The target was a TlpA family protein disulfide reductase from Sedimenticola, possibly one domain of it: MRLFQLEQATPVVPAPGLALPGLDGTMHQLSDYQGQVVVINFWSTWCAPCRREMPALEKAWQRLKPAGVVVLAVAMQDDPEMVRRFLQESGVTFPILLDQDGKASQQWSFSGIPATFVLDKRSRIIYRAMGLREWDSDEIIHRLIELAERE

The starting design was a 94-residue minibinder: EIDLEGMTKKEAEEFIRNYAKKAKDSGKYSRFIFEYDEDDDYYFLHLRYKNDDGNNDFEAYVFDFDEDGKYVTVNYASKKNGKYYYKEKRYRLR

Backbone model:
Amino acid sequence: MRLFQLEQATPVVPAPGLALPGLDGTMHQLSDYQGQVVVINFWSTWCAPCRREMPALEKAWQRLKPAGVVVLAVAMQDDPEMVRRFLQESGVTFPILLDQDGKASQQWSFSGIPATFVLDKRSRIIYRAMGLREWDSDEIIHRLIELAERE
Amino acid sequence: EIDLEGMTKKEAEEFIRNYAKKAKDSGKYSRFIFEYDEDDDYYFLHLRYKNDDGNNDFEAYVFDFDEDGKYVTVNYASKKNGKYYYKEKRYRLR
């Protein structure tokens, strides 16, 4: 069952660049997260499957944060007003970045949302997850903590 | 306009596939993505094109089937000439 699986990237390649504002206008770049494992989730407020996995992603974020893992959620081609409303209503606490025109998201290879990429400490794509996952499952959490413990 | 009310699941899926095929064949879009997620039983359709001003416009759909096959919910979003439009509608299947 894919809900507990991460697809291993073959070959391992550097992530595309990412430079996007958060809801408060603060710019986030992948270079800001060198040395940390990064979970990058592509989603939109209009995507019901994306919204369904958000509680699990939030729980995962809380379990992963002490290990130094970062979760970034990229709102793809979405109205910032609707993104702000979602944040207020859902209570998720991981950073949400805005890709209003979809140009940054286009550089990442995925064929639907939700789509998630896991980067190692050198910003290389190690795992991919196309579609929903149980992000707070022990299988996924342990895999990501193990990655964070590597040199 | 999409209206799936009263269709069987098979009929709705055929409608969705045909809708996506018509969009692809139109040649209107600079990007066309159409995918089915078997584990969570939804279709995703994303259509992007440049408007007259050279900016990216889009139309996007999620056709989200419930676990029992009794309903399908269509989540629609678009951005056209700087304006966002969102619509969600649930259809009862037979």
């Amino acid at each position: 069952m894919r809900l507990f699986q991460l697809e291993q990237a073959t070959p391992v390649v550097p992530a595309p660049g990412l430079a996007l504002p958060g809801l408060d206008g603060t710019m986030h770049q992948l270079s800001d997260y060198q040395g940390q494992v990064v979970v990058i989730n592509f989603w939109s407020t209009w995507c019901a499957p994306c919204r369904r996995e958000m509680p699990a992603l939030e729980k995962a974020w809380q379990r992963l944060k002490p290990a130094g893992v970062v979760v970034l959620a990229v709102a793809m081609q979405d109205d910032p007003e609707m993104v702000r409303r979602f944040l207020q209503e859902s209570g998720v606490t991981f950073p949400i970045l805005l890709d209003q025109d979809g140009k940054a998201s286009q550089q990442w290879s995925f064929s639907g949302i939700p789509a998630t990429f896991v980067l190692d400490k050198r910003s290389r794509i190690i795992y991919r997850a196309m579609g929903l996952r149980e992000w707070d499952s022990d299988e996924i959490i342990h895999r990501l903590i193990e990655l964070a413990e590597r040199e | 306009e999409i209206d799936l009310e009263g269709m069987t699941k098979k009929e709705a899926e055929e409608f969705i596939r045909n809708y996506a095929k018509k969009a692809k064949d139109s040649g209107k879009y600079s990007r066309f993505i159409f995918e089915y997620d078997e584990d969570d039983d939804y279709y995703f359709l994303h259509l992007r094109y440049k408007n007259d001003d050279g900016n990216n416009d889009f139309e996007a759909y999620v056709f989200d089937f419930d676990e029992d096959g009794k309903y399908v919910t269509v989540n629609y979003a678009s951005k056209k000439n700087g304006k966002y439009y969102y619509k969600e509608k649930r259809y009862r299947l037979r």

The target site centred on W46, C47 and P49, beside a loop running through S111, G112 and I113. Polar and charged residues surrounded it, including R2, R51, R52, Q77, D78, D79 and Q106. The binder faced it with five strands. Every structure and effect described here was computed, and none was measured.

## Mutant 1: positions 44 and 88

F44->L in strand 2 and E88->N in strand 5 left the ranking about the same and were not kept. Leucine still packed on target W46 and G112 but no longer reached I113, while N88 gave up the salt bridge to target R51. Neither lost contact seemed essential.

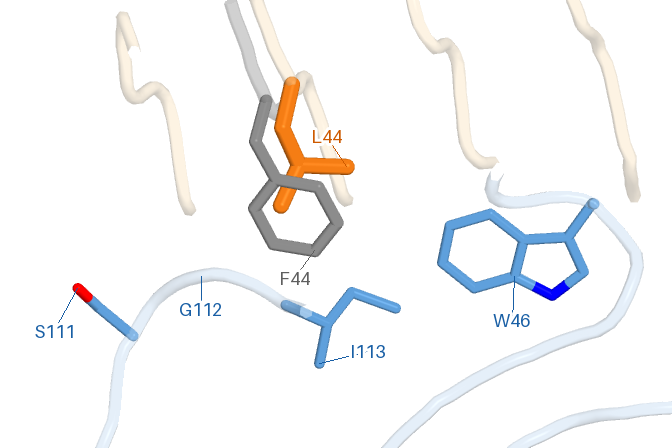
F44->L near target W46, G112 and I113, with the old side chain gray, the new one orange and target residues blue. Only one of the repeated predictions is pictured each time, with dashes for its possible hydrogen bonds; the text counts only contacts that most of the models share.

## Mutant 2: position 37

D37->N in strand 1 ranked higher and became the best design so far. The aspartate had formed a salt bridge with target R2, whereas the neutral asparagine only grazed M130 and G131. The contacts did not explain the gain, though less crowding of negative charge near binder D39 and D40 may have helped.

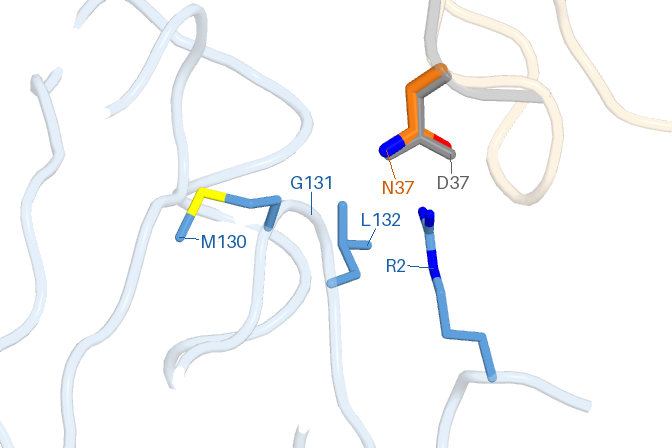
D37->N with target R2, M130 and G131.

## Mutant 3: position 62

V62->I in strand 3 made no real difference to the calculation, so valine stayed. Valine had packed on target C47 and P49; isoleucine also reached W46, while binder F44 lost touch with that ring. The extra methyl group apparently just redistributed the packing.

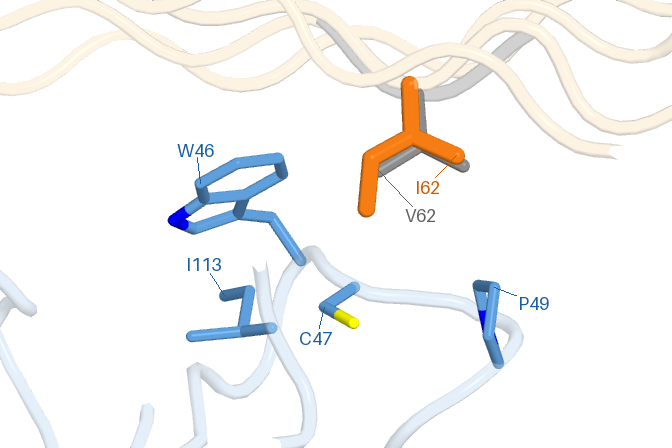
V62->I with target W46, C47 and P49.

## Mutant 4: position 77

A77->V in strand 4 was disfavored by the calculation and dropped. Both side chains packed on target W46, so the contacts offered no clear cause. A branched side chain may have been too bulky so close to the indole ring.

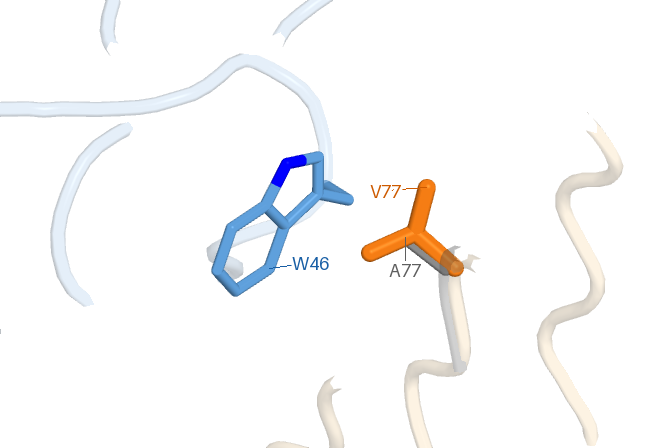
A77->V beside target W46.

## Mutant 5: position 39

D39->Y, in a binder loop, ranked level with the best design so far and was not adopted. Aspartate had scarcely met target R2, whereas tyrosine packed on it and made a hydrogen bond. Added contact with this probably exposed arginine seemed to be worth little.

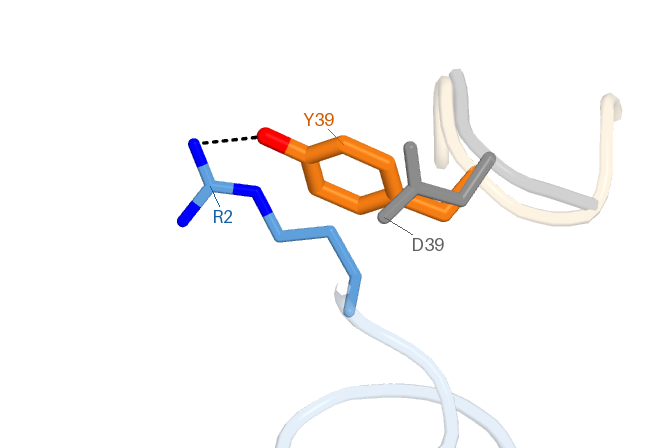
D39->Y beside target R2.

## Mutant 6: positions 35, 42 and 64

E35->R, Y42->Q and D64->V, in strands 1, 2 and 3, made the design far less likely to bind, by the model, and were discarded. R35 still packed on target S111. Q42 kept the hydrogen bond to the backbone of target I113 but lost the tyrosine's packing on P49 and L132. V64 traded a salt bridge with target R52 for contact with P49. Losing the ring or the charge pair could have been costly, but the effects could not be separated.

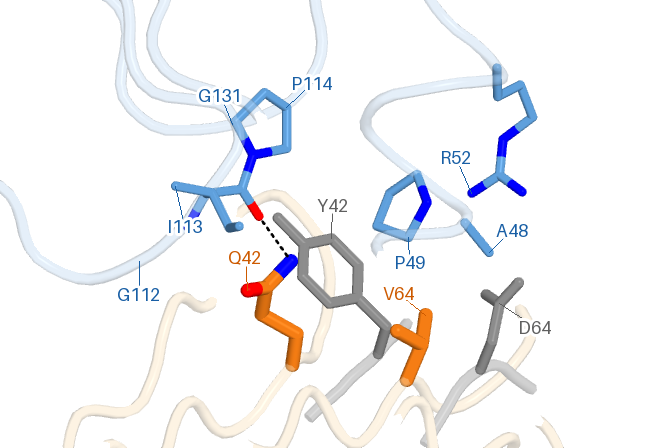
Y42->Q and D64->V with target P49, R52 and I113.

## Mutant 7: position 44

F44->T ranked lower and was set aside. Phenylalanine had spanned target W46, G112 and I113 from strand 2, but threonine reached only G112. It was probably too short and polar to fill this nonpolar space.

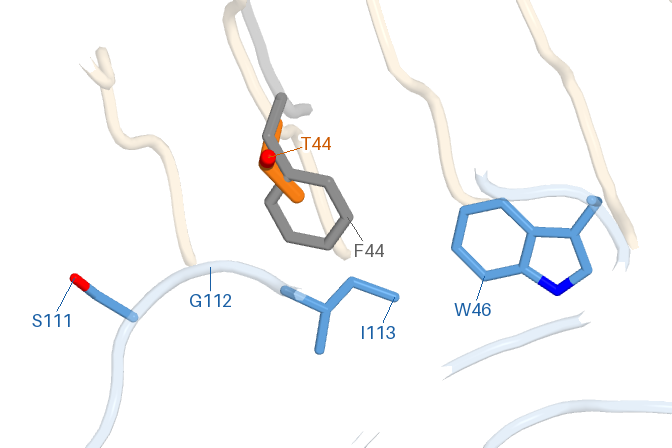
F44->T with target W46, G112 and I113.

## Mutant 8: position 44

The calculation disfavored F44->W, and phenylalanine remained. Tryptophan retained target G112 and I113 but lost W46. Since leucine had been tolerated and threonine had not, the position seemed to suit a hydrophobic side chain of intermediate size.

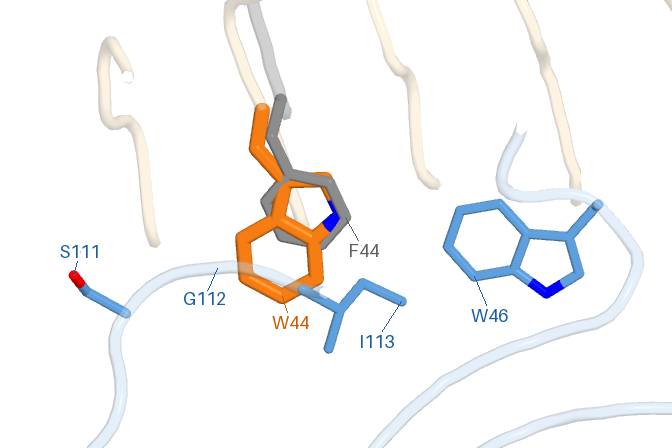
F44->W with target W46, G112 and I113.

## Mutant 9: positions 42 and 79

Y42->R in strand 2 with K79->V in strand 4 ranked far lower and was rejected. The model could not place the binder reliably, so the new contacts were unknown. Y42 had engaged target P49, I113 and L132, while K79 had only brushed Q100. That made the loss of tyrosine the likelier cause, although it was not tested alone.

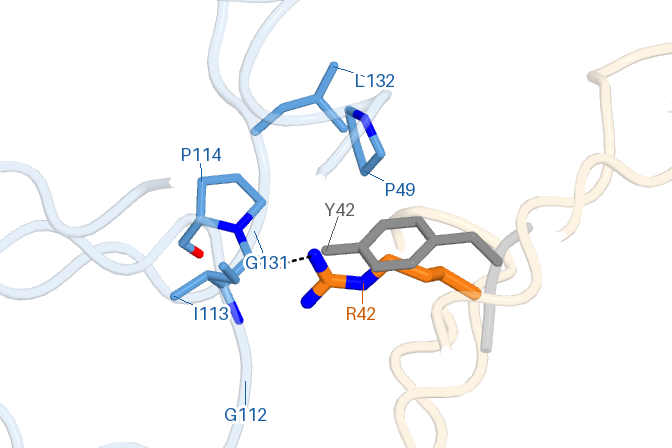
Y42->R with target P49, I113 and L132.

## Mutant 10: positions 35 and 46

E35->F in strand 1 and H46->F in strand 2 were favored by the calculation, and both entered the best design so far. F35 added target G112 to the existing contact with S111. Binder F46 packed on target Q77, replacing the histidine's hydrogen bond, and binder R48 regained a hydrogen bond to target Q106. Nonpolar surfaces cost less to strip of water, which may have helped, but neither mutation could be credited alone.

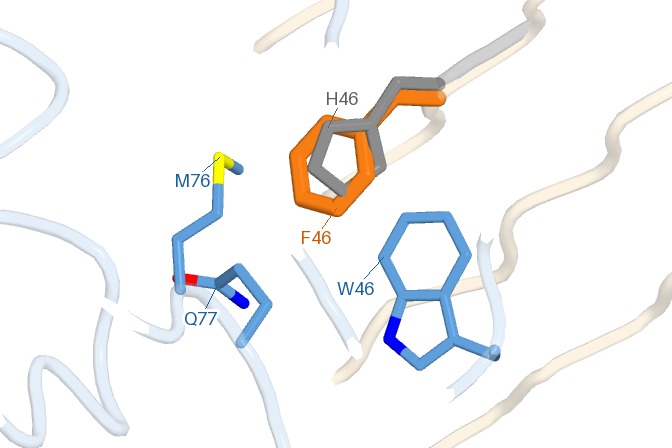
H46->F with target W46, M76 and Q77.

## Mutant 11: positions 13 and 48

With E13->S in helix 1 and R48->Q in strand 2, the ranking hardly moved, and neither was retained. Position 13 made no lasting target contact in either form. Binder Q48 hydrogen-bonded to target Q77 where arginine had bonded to Q106, apparently an even exchange.

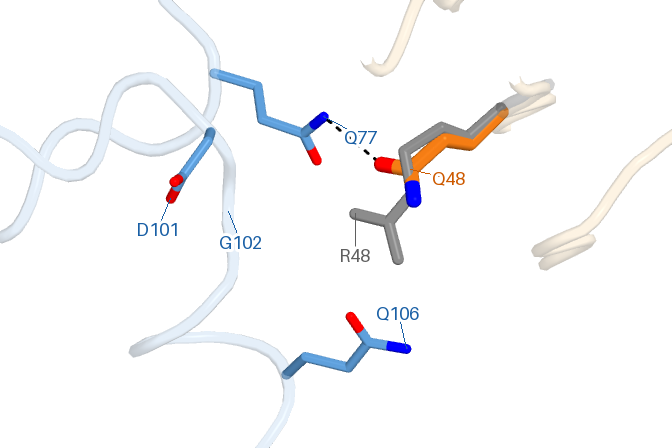
R48->Q with target Q77 and Q106.

## Mutant 12: position 60

A60->D in strand 3 left the design much less likely to bind, by the model, and was abandoned. Aspartate still lay against target W46, probably burying a charge without a partner. Nearby, binder F46 lost its packing on target Q77, and binder V62 lost target C47.

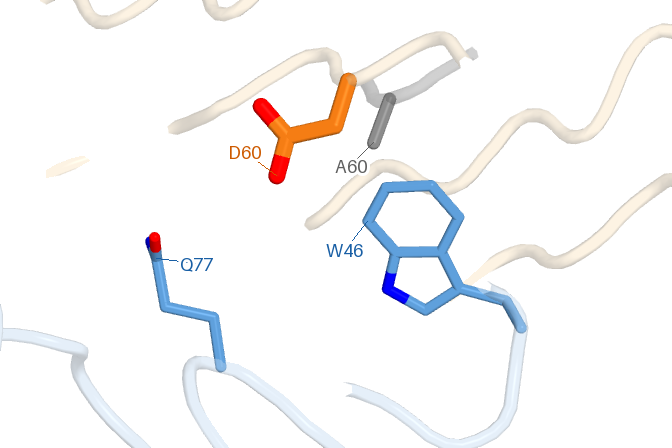
A60->D with target W46 and Q77.

## Mutant 13: positions 39, 58 and 60

D39->N in the loop, with F58->Q and A60->F in strand 3, was strongly disfavored by the calculation and not kept. N39 still touched target R2 but without a salt bridge, and Q58 added a hydrogen bond to its packing on target Q77. F60 extended beyond target W46 to M76 and Q77, while binder V62 lost target C47. The large ring may have wedged the surfaces apart, though the other mutations could have contributed.

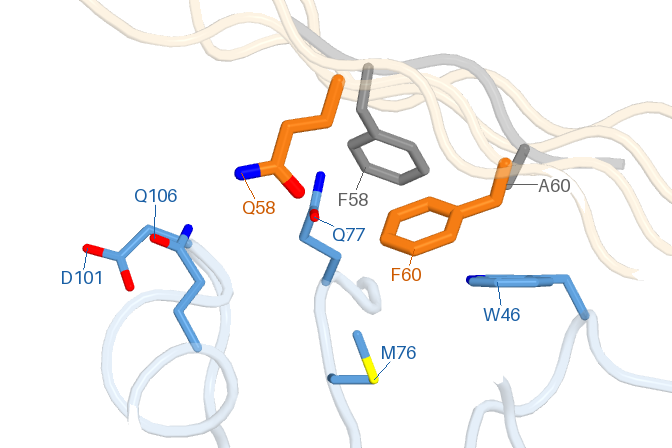
A60->F and F58->Q with target W46, M76 and Q77.

## Mutant 14: position 60

A60->G left the prediction essentially unchanged, and alanine stayed. Glycine made only faint contact with target W46. Staying small and uncharged therefore seemed to matter more here than the methyl group's packing.

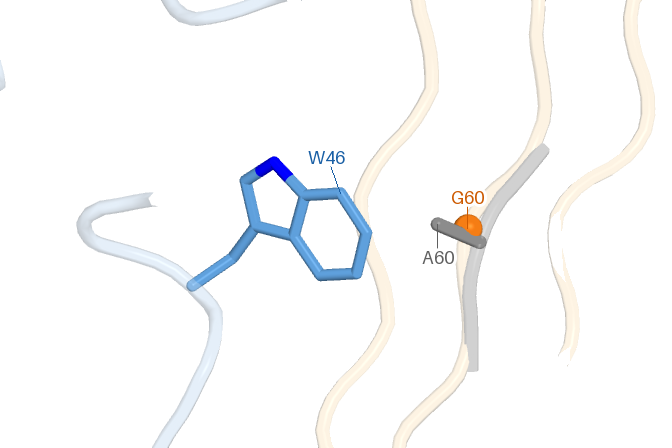
A60->G beside target W46.

## Mutant 15: positions 31, 39 and 58

R31->H in strand 1, D39->Q in the loop and F58->L in strand 3 ranked lower and were dropped. H31 added a hydrogen bond to its packing on target Q106. Q39 exchanged the salt bridge with target R2 for hydrogen bonds to the backbone of R2 and L132. L58, like phenylalanine, packed on target Q77. The contacts singled out no cause.

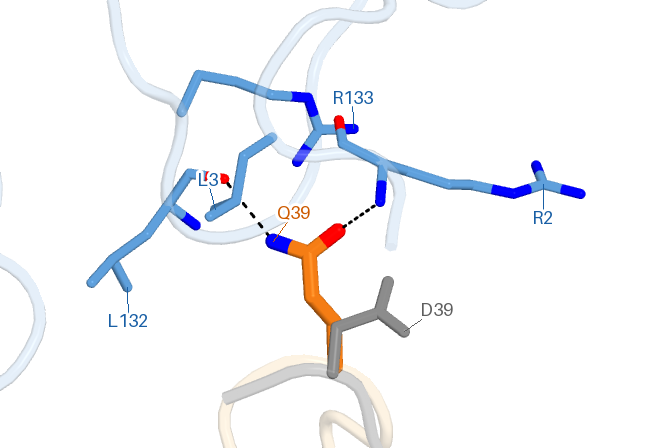
D39->Q with target R2 and L132.

## Mutant 16: positions 42, 75 and 84

Y42->L, N75->V and Y84->K, in strands 2, 4 and 5, ranked far lower and were discarded. No dependable binding arrangement emerged. The original residues had hydrogen-bonded to the target backbone at I113, A48 and D78, respectively, and both tyrosines had supplied packing. Removing these likely anchors together may have left the binder's orientation undefined.

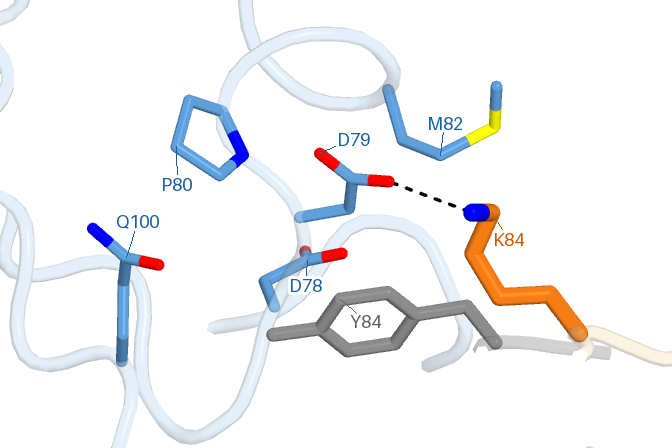
Y84->K with target D78, D79 and Q100.

## Mutant 17: positions 30, 33 and 35

S30->T, I33->L and F35->S, all in strand 1, made the design more likely to bind, by the model, and were carried into the best design so far. Position 30 stayed clear of the target, and L33 packed on target S111 as isoleucine had. S35 gave up target G112 but hydrogen-bonded to the backbone of S111. Binder Y42 also gained packing on target L132, and binder F46 on target M76. A small hydroxyl side chain may have let the sheet settle closer, though no mutation was isolated.

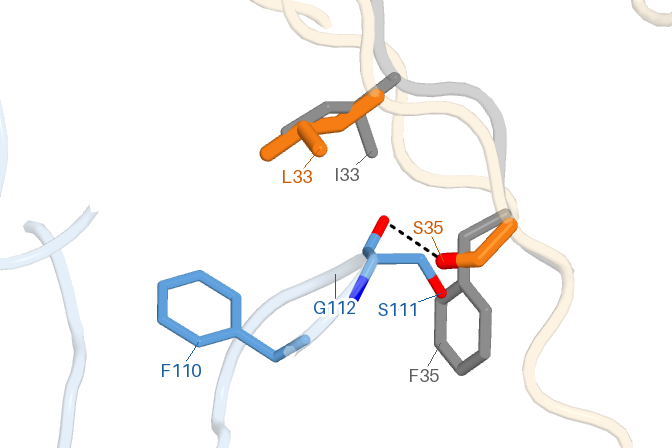
F35->S and I33->L with target S111 and G112.

## Mutant 18: positions 31, 35 and 44

R31->Y and S35->F in strand 1, with F44->Y in strand 2, were disfavored by the calculation and not adopted. Y31 largely lost the arginine's contact with target Q106, and F35 lost the hydrogen bond to the backbone of target S111. Y44 kept the phenylalanine's partners. The packing on target L132 and M76 disappeared again, consistent with a benefit from serine at 35 without proving it.

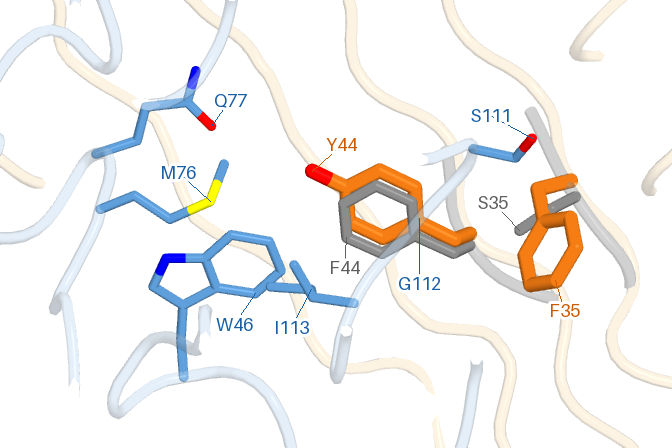
F44->Y and S35->F with target W46, S111, G112 and I113.

## The resulting design

Mutant 17 was the best overall, ranking far above the start with a confidently predicted interface. It carried S30->T, I33->L, E35->S, D37->N and H46->F.

Its sequence was: EIDLEGMTKKEAEEFIRNYAKKAKDSGKYTRFLFSYNEDDDYYFLFLRYKNDDGNNDFEAYVFDFDEDGKYVTVNYASKKNGKYYYKEKRYRLR

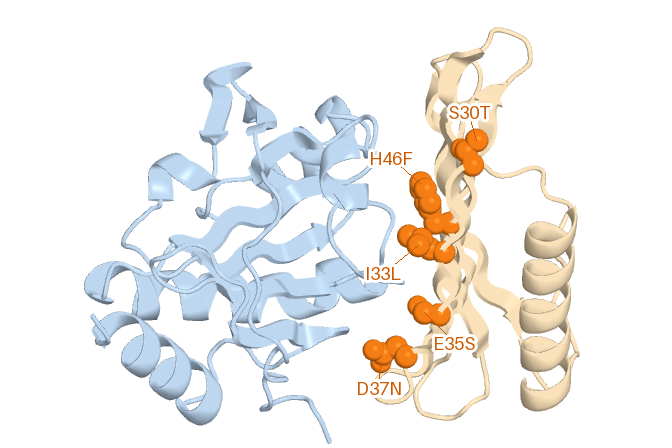
The final complex, with the target pale blue, the binder pale orange and side chains that differ from the start as orange spheres.

## What the target wanted

The predictions favored a close, nonpolar fit around target W46. This meant a medium-sized hydrophobic residue such as phenylalanine at binder position 44, valine or isoleucine at 62, alanine or glycine at 60, and alanine at 77. Threonine or tryptophan at 44, aspartate at 60 and valine at 77 were disfavored, and a large ring at 60 was suspect.

Around that core, the modelled interface rested on binder Y42, N75, Y84 and Y86, each hydrogen-bonded to target backbone. Every mutant lacking Y42 ranked far lower, though all carried other mutations. Serine at binder position 35 and phenylalanine at 46 were also favored, but only as parts of combinations.

At the rim, the predictions preferred neutral asparagine to aspartate at binder position 37 and tolerated substitutions at 39, 48 and 88. They favored preserving the snug core and backbone hydrogen bonds over adding contacts or salt bridges for their own sake.